# Fitting a nanobody to a helical face of a TusA family sulfurtransferase

The site on this bacterial TusA family sulfurtransferase poses a problem of mixed chemistry. Its helices present leucine, valine and tryptophan side chains among acids and arginines, so a binder has to cover nonpolar surface while accommodating charges that are costly to take out of water. The binder here is a nanobody (VHH) of 112 residues. Nothing is measured experimentally: structures and binding effects alike are computational predictions.

Target sequence: MATAKPDWSCTHEFDGGEKECGELLLDLRLYFDPLEAGARVCVIANDPGAWIDLPAWCRVTGHRLLDKVHPFYLIEKKSI

Starting nanobody: EVQLVESGGGLVQAGGSLRLSCVASGIEGYLEFGAWYRQPPGNERDWVATIFVGSTYYADSVKGRFTVSRDNAKNTLYLQMNSLEPEDTATYYCWDLEFDIWGQGTLVTVSS

Predicted starting complex, target first:
């Protein structure tokens, strides 16, 4: 691959494909619901808007944004 | 208790316009993340539009015709639907990402 995701310890991977944040982040909300606390998800979000919208998504949902290198975002499922 | 109530649906002729409202109650502050979905008769719910704090997004099928907006003072989301087509006939639902709740829906019927 010409570009590889950062060397993160991920328990899950969510590929947003070509979706824009408006649909992607709603799907991601549903994806996170059954995950155990502390699950680390490597999210692939190709929409340039993700740089702004994913941090906001994490604030609203309470999940923790551990690191980001667009289009890759490391998000940890909240413990509560 | 947080509740969402949609209104503004009805019967309209093709080419017409409607504005749907989604009023949130039981929250402190205002809705930061809201979405509109629609469920055509006999089909599953489809995403229509999303509004975040400063961003709006639309499904390809409604781009240029529908506009989502928000009035924080009234805790209300709006969906302005212009140039309606029979294919837009559906029950329209609003959804709140933070509380993961749905309204009961408002029916929009577009006749030709």

Numbering is sequential along each chain and follows no antibody scheme. In the starting model, the nanobody's Ala35, Tyr37 and Trp95 gather around target Leu26, while its Trp47, Thr50 and Tyr57 cover target Gly22. Phe52 of CDR2 lies against target Leu25 and Asp53. Salt bridges join binder Glu32, Lys63 and Asp100 to target Arg59, Glu20 and Arg29, respectively. Each step mutates the best design so far, the incumbent, and is judged against it.

## Step 1: V53L

The binder bearing V53L is predicted to engage the target about as tightly as the starting design does. Val53 in CDR2 only grazes target Arg59, whereas the longer leucine settles against target Ala56. Meanwhile, binder Leu97 loses its packing against target Arg29, so gain and loss may cancel. The starting design remains the incumbent.

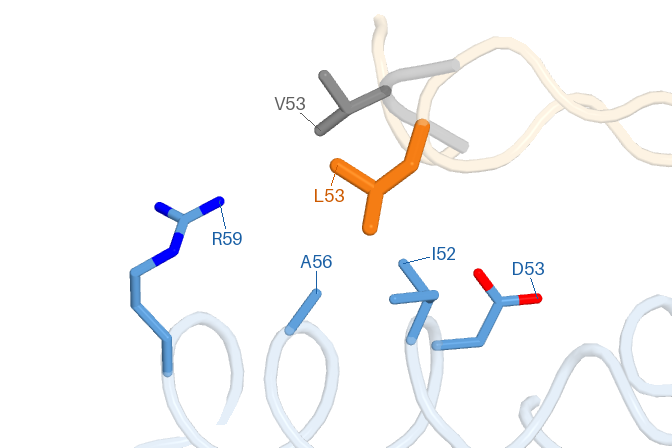
V53L near target Ile52, Asp53, Ala56 and Arg59, with the old side chain in gray, the new one in orange and target residues in blue. Here and below, any dashes link polar atoms that lie close in one sampled model; the text follows the consensus of the predictions, so the two can differ.

## Step 2: S55V+D100E

Predicted affinity for the S55V+D100E variant goes down. In the incumbent, Ser55 of CDR2 brushes target Asp53, and Asp100 of CDR3 pairs with target Arg29 while sitting near the like charge of target Asp33. The variant cannot be placed reliably, so its contacts are unknown. Valine offers an acid no polar partner, and glutamate keeps the negative charge on a longer arm; either could be responsible. Neither mutation is kept.

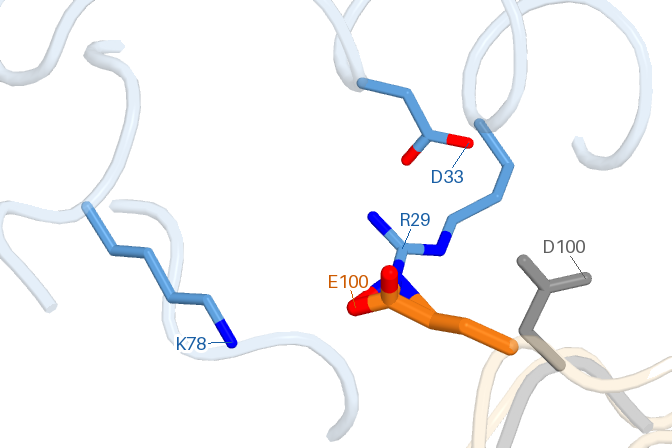
D100E with target Arg29, Asp33 and Lys78.

## Step 3: Y58R

With Y58R, the modelled grip on the target is about the same. Tyr58 in CDR2 makes only glancing contact with target Glu20, and arginine does no more. The charges are complementary, but no salt bridge appears, and the tyrosine stays.

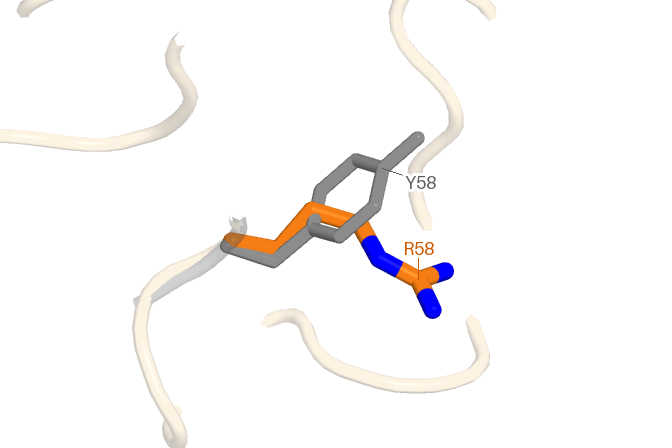
Y58R, with no target residue close enough to be drawn.

## Step 4: S55R+D100N

As for S55R+D100N, the prediction is tighter binding. Arg55 forms a salt bridge with target Asp53, which the serine hardly reaches. Asn100 gives up the aspartate's salt bridge and packing with target Arg29, but replaces the repulsion from target Asp33 with a hydrogen bond. Binder Trp95 also gains target Leu30, and the backbone of binder Glu98 gains a hydrogen bond to target Arg29.

Both mutations put a suitable partner beside a target acid, which plausibly explains the gain, though their shares cannot be separated. This variant becomes the incumbent.

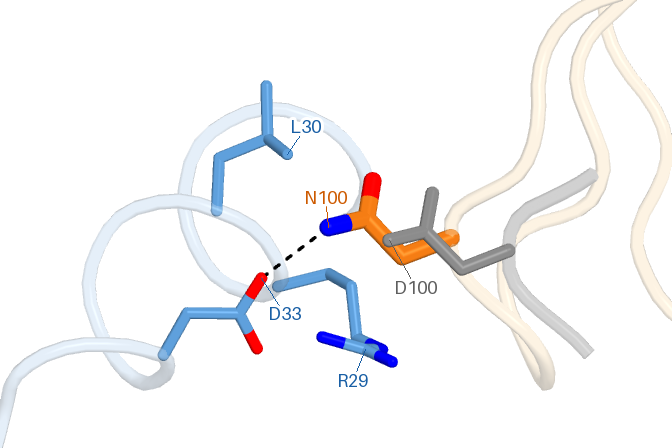
D100N with target Arg29, Leu30 and Asp33.

## Step 5: Y57L+W95L

The binder bearing Y57L+W95L is expected to engage the target less tightly than the incumbent does. Tyr57 in CDR2 covers target Cys21 and Gly22 and hydrogen-bonds to target Asp53, while Trp95 in CDR3 spans target Leu26, Arg29 and Leu30. With leucine at both positions, no dependable binding geometry emerges. Lost aromatic surface is a possible cause, but this step cannot say at which position. The pair is dropped.

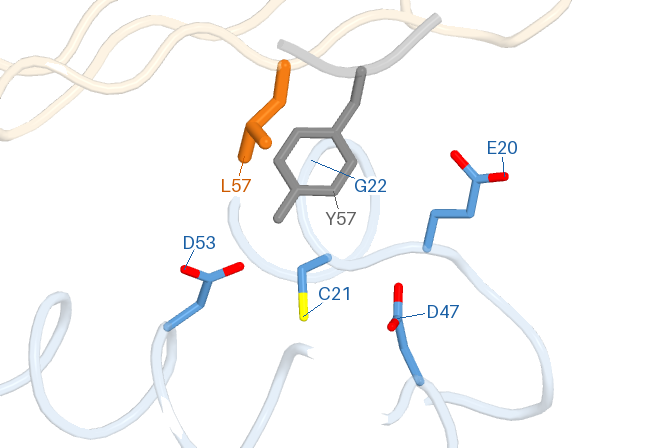
Y57L with target Glu20, Cys21, Gly22, Asp47 and Asp53.

## Step 6: E32D

Predicted affinity for the E32D variant stays about the same. Glu32 in CDR1 forms a salt bridge with target Arg59, and aspartate, a methylene shorter, makes no lasting contact. The bridge seems to be worth little, as is common when water competes for both charges. Glu32 is retained.

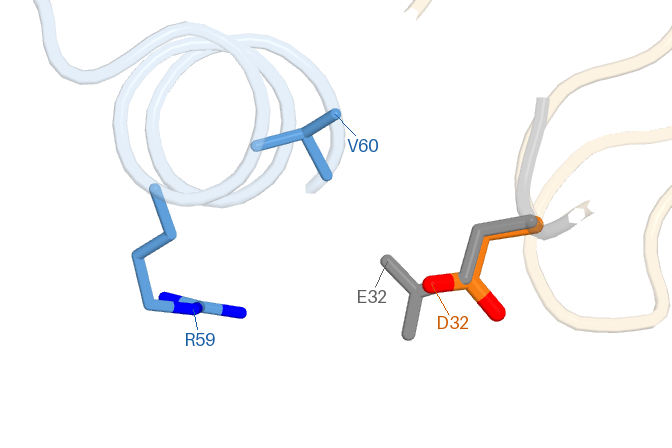
E32D with target Arg59 and Val60.

## Step 7: T50D+Y57T

With T50D+Y57T, the binder is predicted to grip the target far worse. Thr50 in CDR2 rests on target Gly22 and hydrogen-bonds to its backbone, and binder Tyr57 covers the same spot while bonding to target Asp53. The variant has no convincing docked structure. Aspartate may force a charge into a close-fitting region, and threonine is probably too short to replace the tyrosine, but the effects are confounded. The incumbent stands.

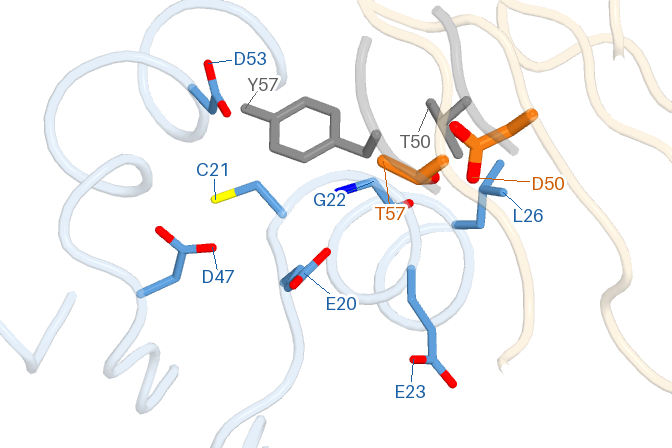
T50D and Y57T with target residues including Cys21, Gly22, Glu23, Leu26 and Asp53.

## Step 8: F33G+W95G

For F33G+W95G, computed binding is much like the incumbent's. Phe33 in CDR1 touches target Val60, and glycine there has no stable contact. Binder Gly95 only skims target Arg29, where the tryptophan covers Leu26, Arg29 and Leu30. Binder Leu97 also loses its hold on target Arg29 and Trp57.

In return, binder Phe52 picks up target Trp57 and Val60, and binder Glu32 reaches that valine too. This rearrangement may compensate for the missing rings. The glycines are not carried forward.

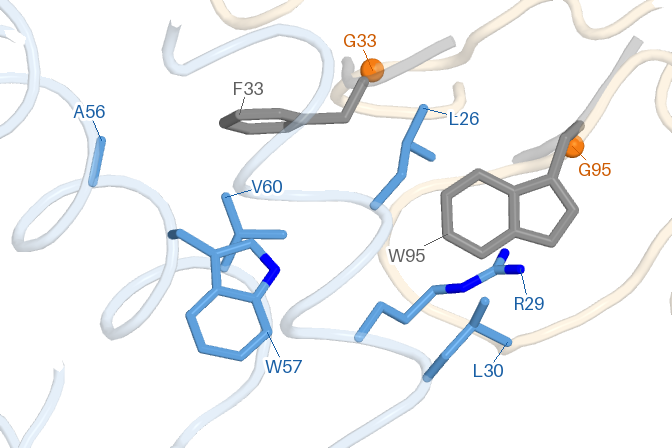
F33G and W95G with target Leu26, Arg29, Leu30, Ala56, Trp57 and Val60.

## Step 9: Y57L

The binder bearing Y57L alone is modelled to engage the target about as tightly as the incumbent does. Leucine still covers target Cys21 and Gly22 but cannot hydrogen-bond to target Asp53, so that bond looks dispensable. Elsewhere, binder Trp47 gains a hydrogen bond to the target's Gly22 backbone, binder Leu97 gains target Val60 and Thr61, and some packing around target Leu26 and Leu30 is lost.

The loss in step 5 therefore points to W95L or to the combination. Size at binder position 95 cannot be the whole explanation, since glycine is tolerated there alongside F33G. Tyr57 stays.

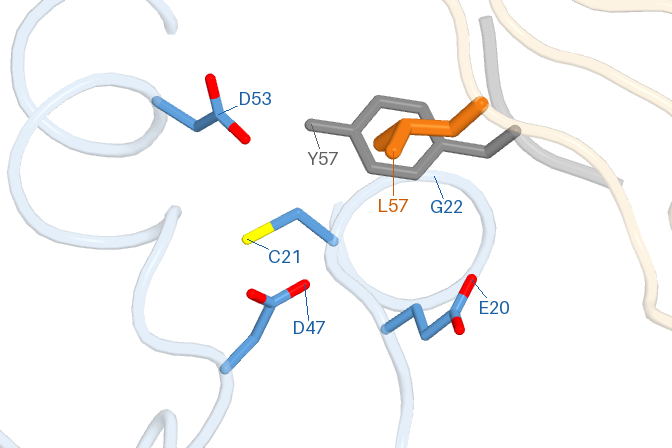
Y57L beside target Glu20, Cys21, Gly22, Asp47 and Asp53.

## Step 10: F52Y+N100D

Predicted affinity for the F52Y+N100D variant falls steeply. In the incumbent, Phe52 lies against target Leu25 and Asp53, and Asn100 hydrogen-bonds to target Asp33. No trustworthy complex is obtained for the variant. One mutation adds a hydroxyl to a packed ring and the other returns an acid to the vicinity of target Asp33, so either or both could be costly. Both are discarded.

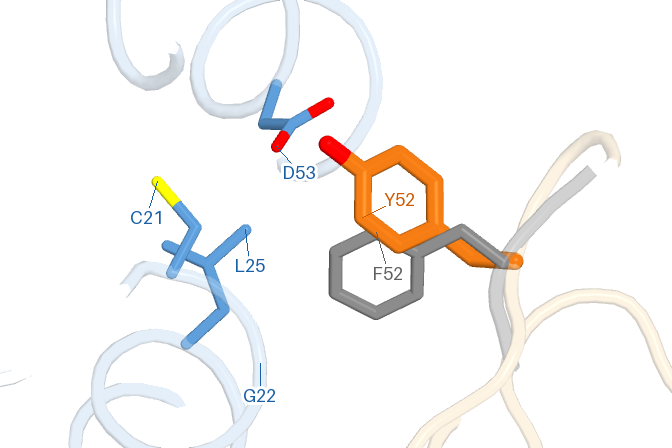
F52Y laid onto the earlier design's pose, with target Cys21, Gly22, Leu25 and Asp53.

## Step 11: F99Y

With F99Y, the predicted grip is essentially unchanged. Either ring at this CDR3 position makes only marginal contact with target Arg29, so the added hydroxyl seems to have little to gain or disturb. The incumbent keeps Phe99.

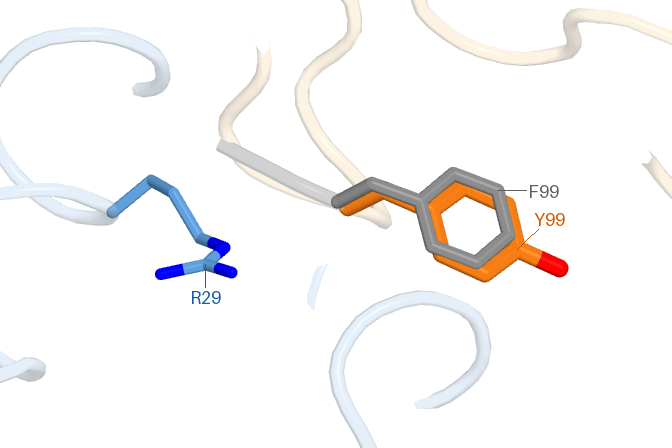
F99Y with target Arg29.

## Step 12: L97A

For L97A, the prediction is far tighter binding. Leu97 in CDR3 presses against target Leu26, Arg29 and Trp57. Alanine surrenders that packing but keeps the backbone hydrogen bond to Arg29, and binder Phe33 now reaches target Leu25, Leu26 and Trp57.

The likely reading is that the leucine, despite its own contacts, keeps the aromatic ring out of a hydrophobic patch that the ring fills better. The L97A variant becomes the incumbent.

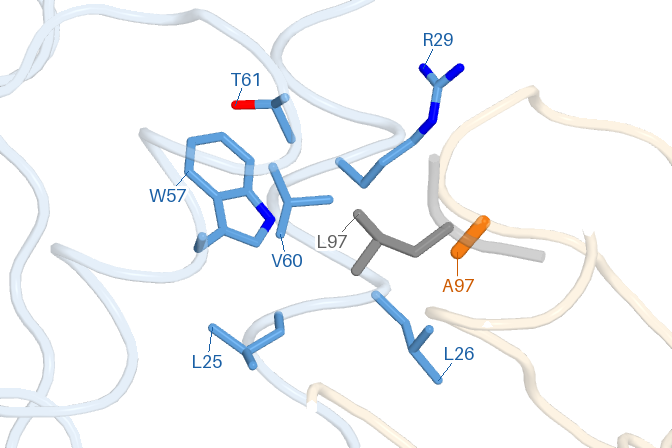
L97A with target Leu25, Leu26, Arg29, Trp57, Val60 and Thr61.

## Step 13: F52Y

The binder bearing F52Y is predicted to engage the target far less tightly than the incumbent does. By now binder Phe52 nestles among target Leu25, Asp53, Ala56, Trp57 and Val60. Tyrosine retains packing only with Leu25 and Trp57, although it hydrogen-bonds to the latter's backbone. Binder Phe33 loses target Trp57, binder Tyr57 loses target Cys21, and binder Asn100 loses its bond to target Asp33. The binder's Asp60 also comes near the like-charged target Glu20.

Accommodating the hydroxyl seems to shift the whole interface, at a price the new hydrogen bond does not repay. The mutation is rejected.

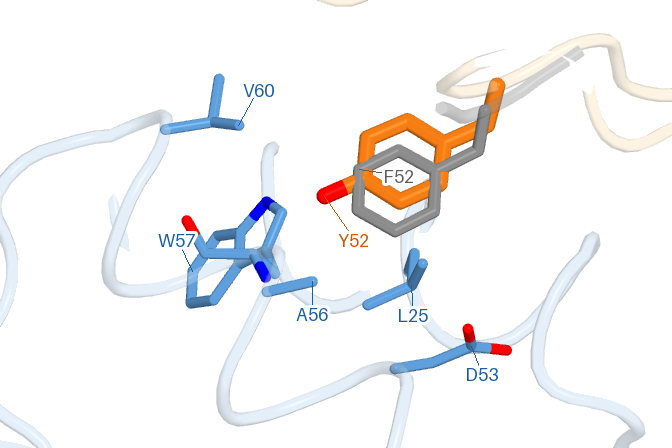
F52Y with target Leu25, Asp53, Ala56, Trp57 and Val60.

## Step 14: F52W

Predicted affinity for the F52W variant drops sharply. The indole keeps target Leu25, Ala56 and Trp57 but loses target Asp53 and Val60, and binder Asp60 again approaches target Glu20. Tyrosine and tryptophan both add bulk and a polar group, which suggests a pocket closely matched to a plain phenyl ring. Phe52 remains.

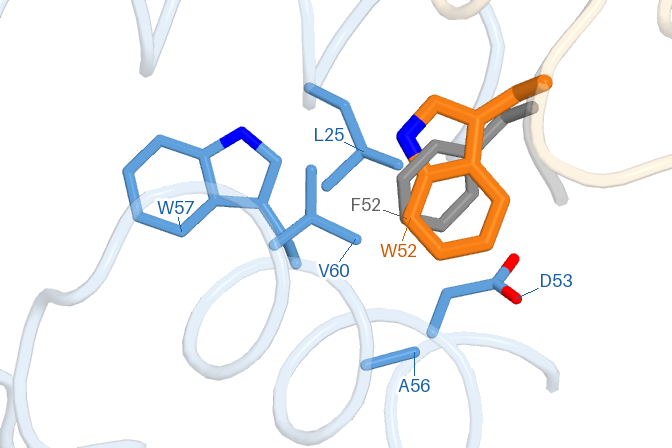
F52W with target Leu25, Asp53, Ala56, Trp57 and Val60.

## Step 15: V53L+E98L

With V53L+E98L, the binder is computed to grip the target better. Leu53 rests on target Val60, which the binder's valine only grazes. Leu98 in CDR3 preserves the glutamate's backbone hydrogen bond to target Arg29 and its contact with Val60, and adds target Thr61.

Surrounding the target's valine with hydrocarbon and removing a nearby charge is a plausible source of the gain. V53L is neutral in step 1, but in a different background, so the credit belongs to the pair. Both mutations enter the incumbent.

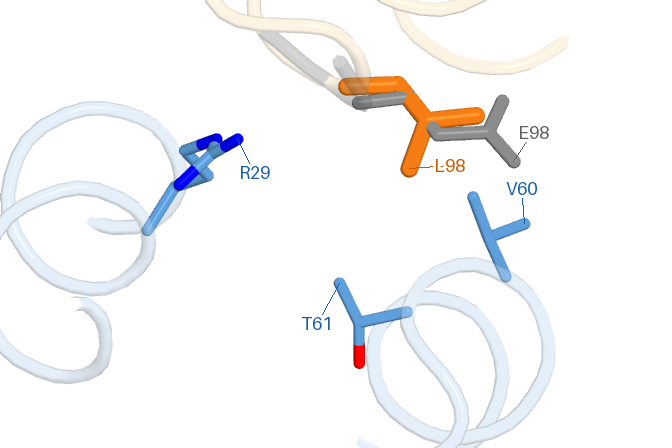
E98L with target Arg29, Val60 and Thr61.

## Step 16: G34M

As for G34M, the expected result is tighter binding. Neither glycine nor methionine at this CDR1 position keeps up contact with the target, and binder Leu98 loses target Thr61, so the contacts do not explain the gain. Methionine might steady the nanobody next to Phe33, but that is conjecture. The mutation is kept.

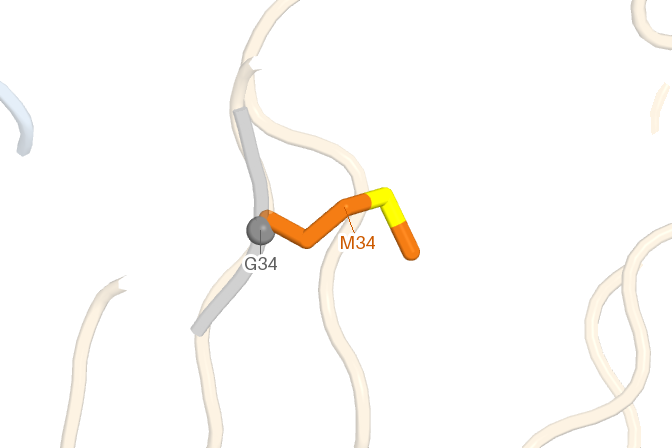
G34M, with no target residue near enough to be drawn.

## The design with G34M+V53L+S55R+L97A+E98L+D100N

This last incumbent is the best design overall. It is predicted to bind far better than the starting nanobody, and its interface is modelled with confidence.

Final nanobody: EVQLVESGGGLVQAGGSLRLSCVASGIEGYLEFMAWYRQPPGNERDWVATIFLGRTYYADSVKGRFTVSRDNAKNTLYLQMNSLEPEDTATYYCWDALFNIWGQGTLVTVSS

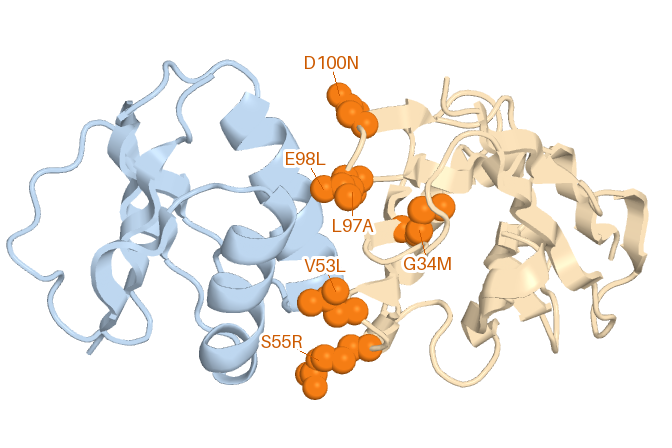
The whole final complex, with the target in pale blue, the binder in pale orange and side chains that differ from the start as orange spheres.

## What this target wants from a binder

The predictions favor an aromatic center, with binder Phe33 and Phe52 over target Leu25 and Trp57. Binder position 52 does best as phenylalanine, and alanine at 97 appears to leave room for Phe33. Leucines at binder positions 53 and 98 are favored as a pair around target Val60, and methionine at 34 helps for reasons the contacts do not reveal.

Around this center, the favored design covers target Leu26 with Ala35, Tyr37, Trp47 and Trp95, and target Gly22 with Thr50 and Tyr57, where leucine can stand in for the tyrosine. Its backbone at positions 97 and 98 holds target Arg29. The target's acids receive positive or neutral polar partners: binder Arg55 for Asp53, Asn100 for Asp33 and Lys63 for Glu20.

The clearest thing to avoid is tyrosine or tryptophan at binder position 52. Acids at binder positions 50 and 100 and leucine at 95 are also suspect, though that evidence comes only from paired mutations. The substitutions tried at binder positions 32, 58 and 99 make little predicted difference, so the priorities are a close nonpolar fit in the center and compatible charges around it.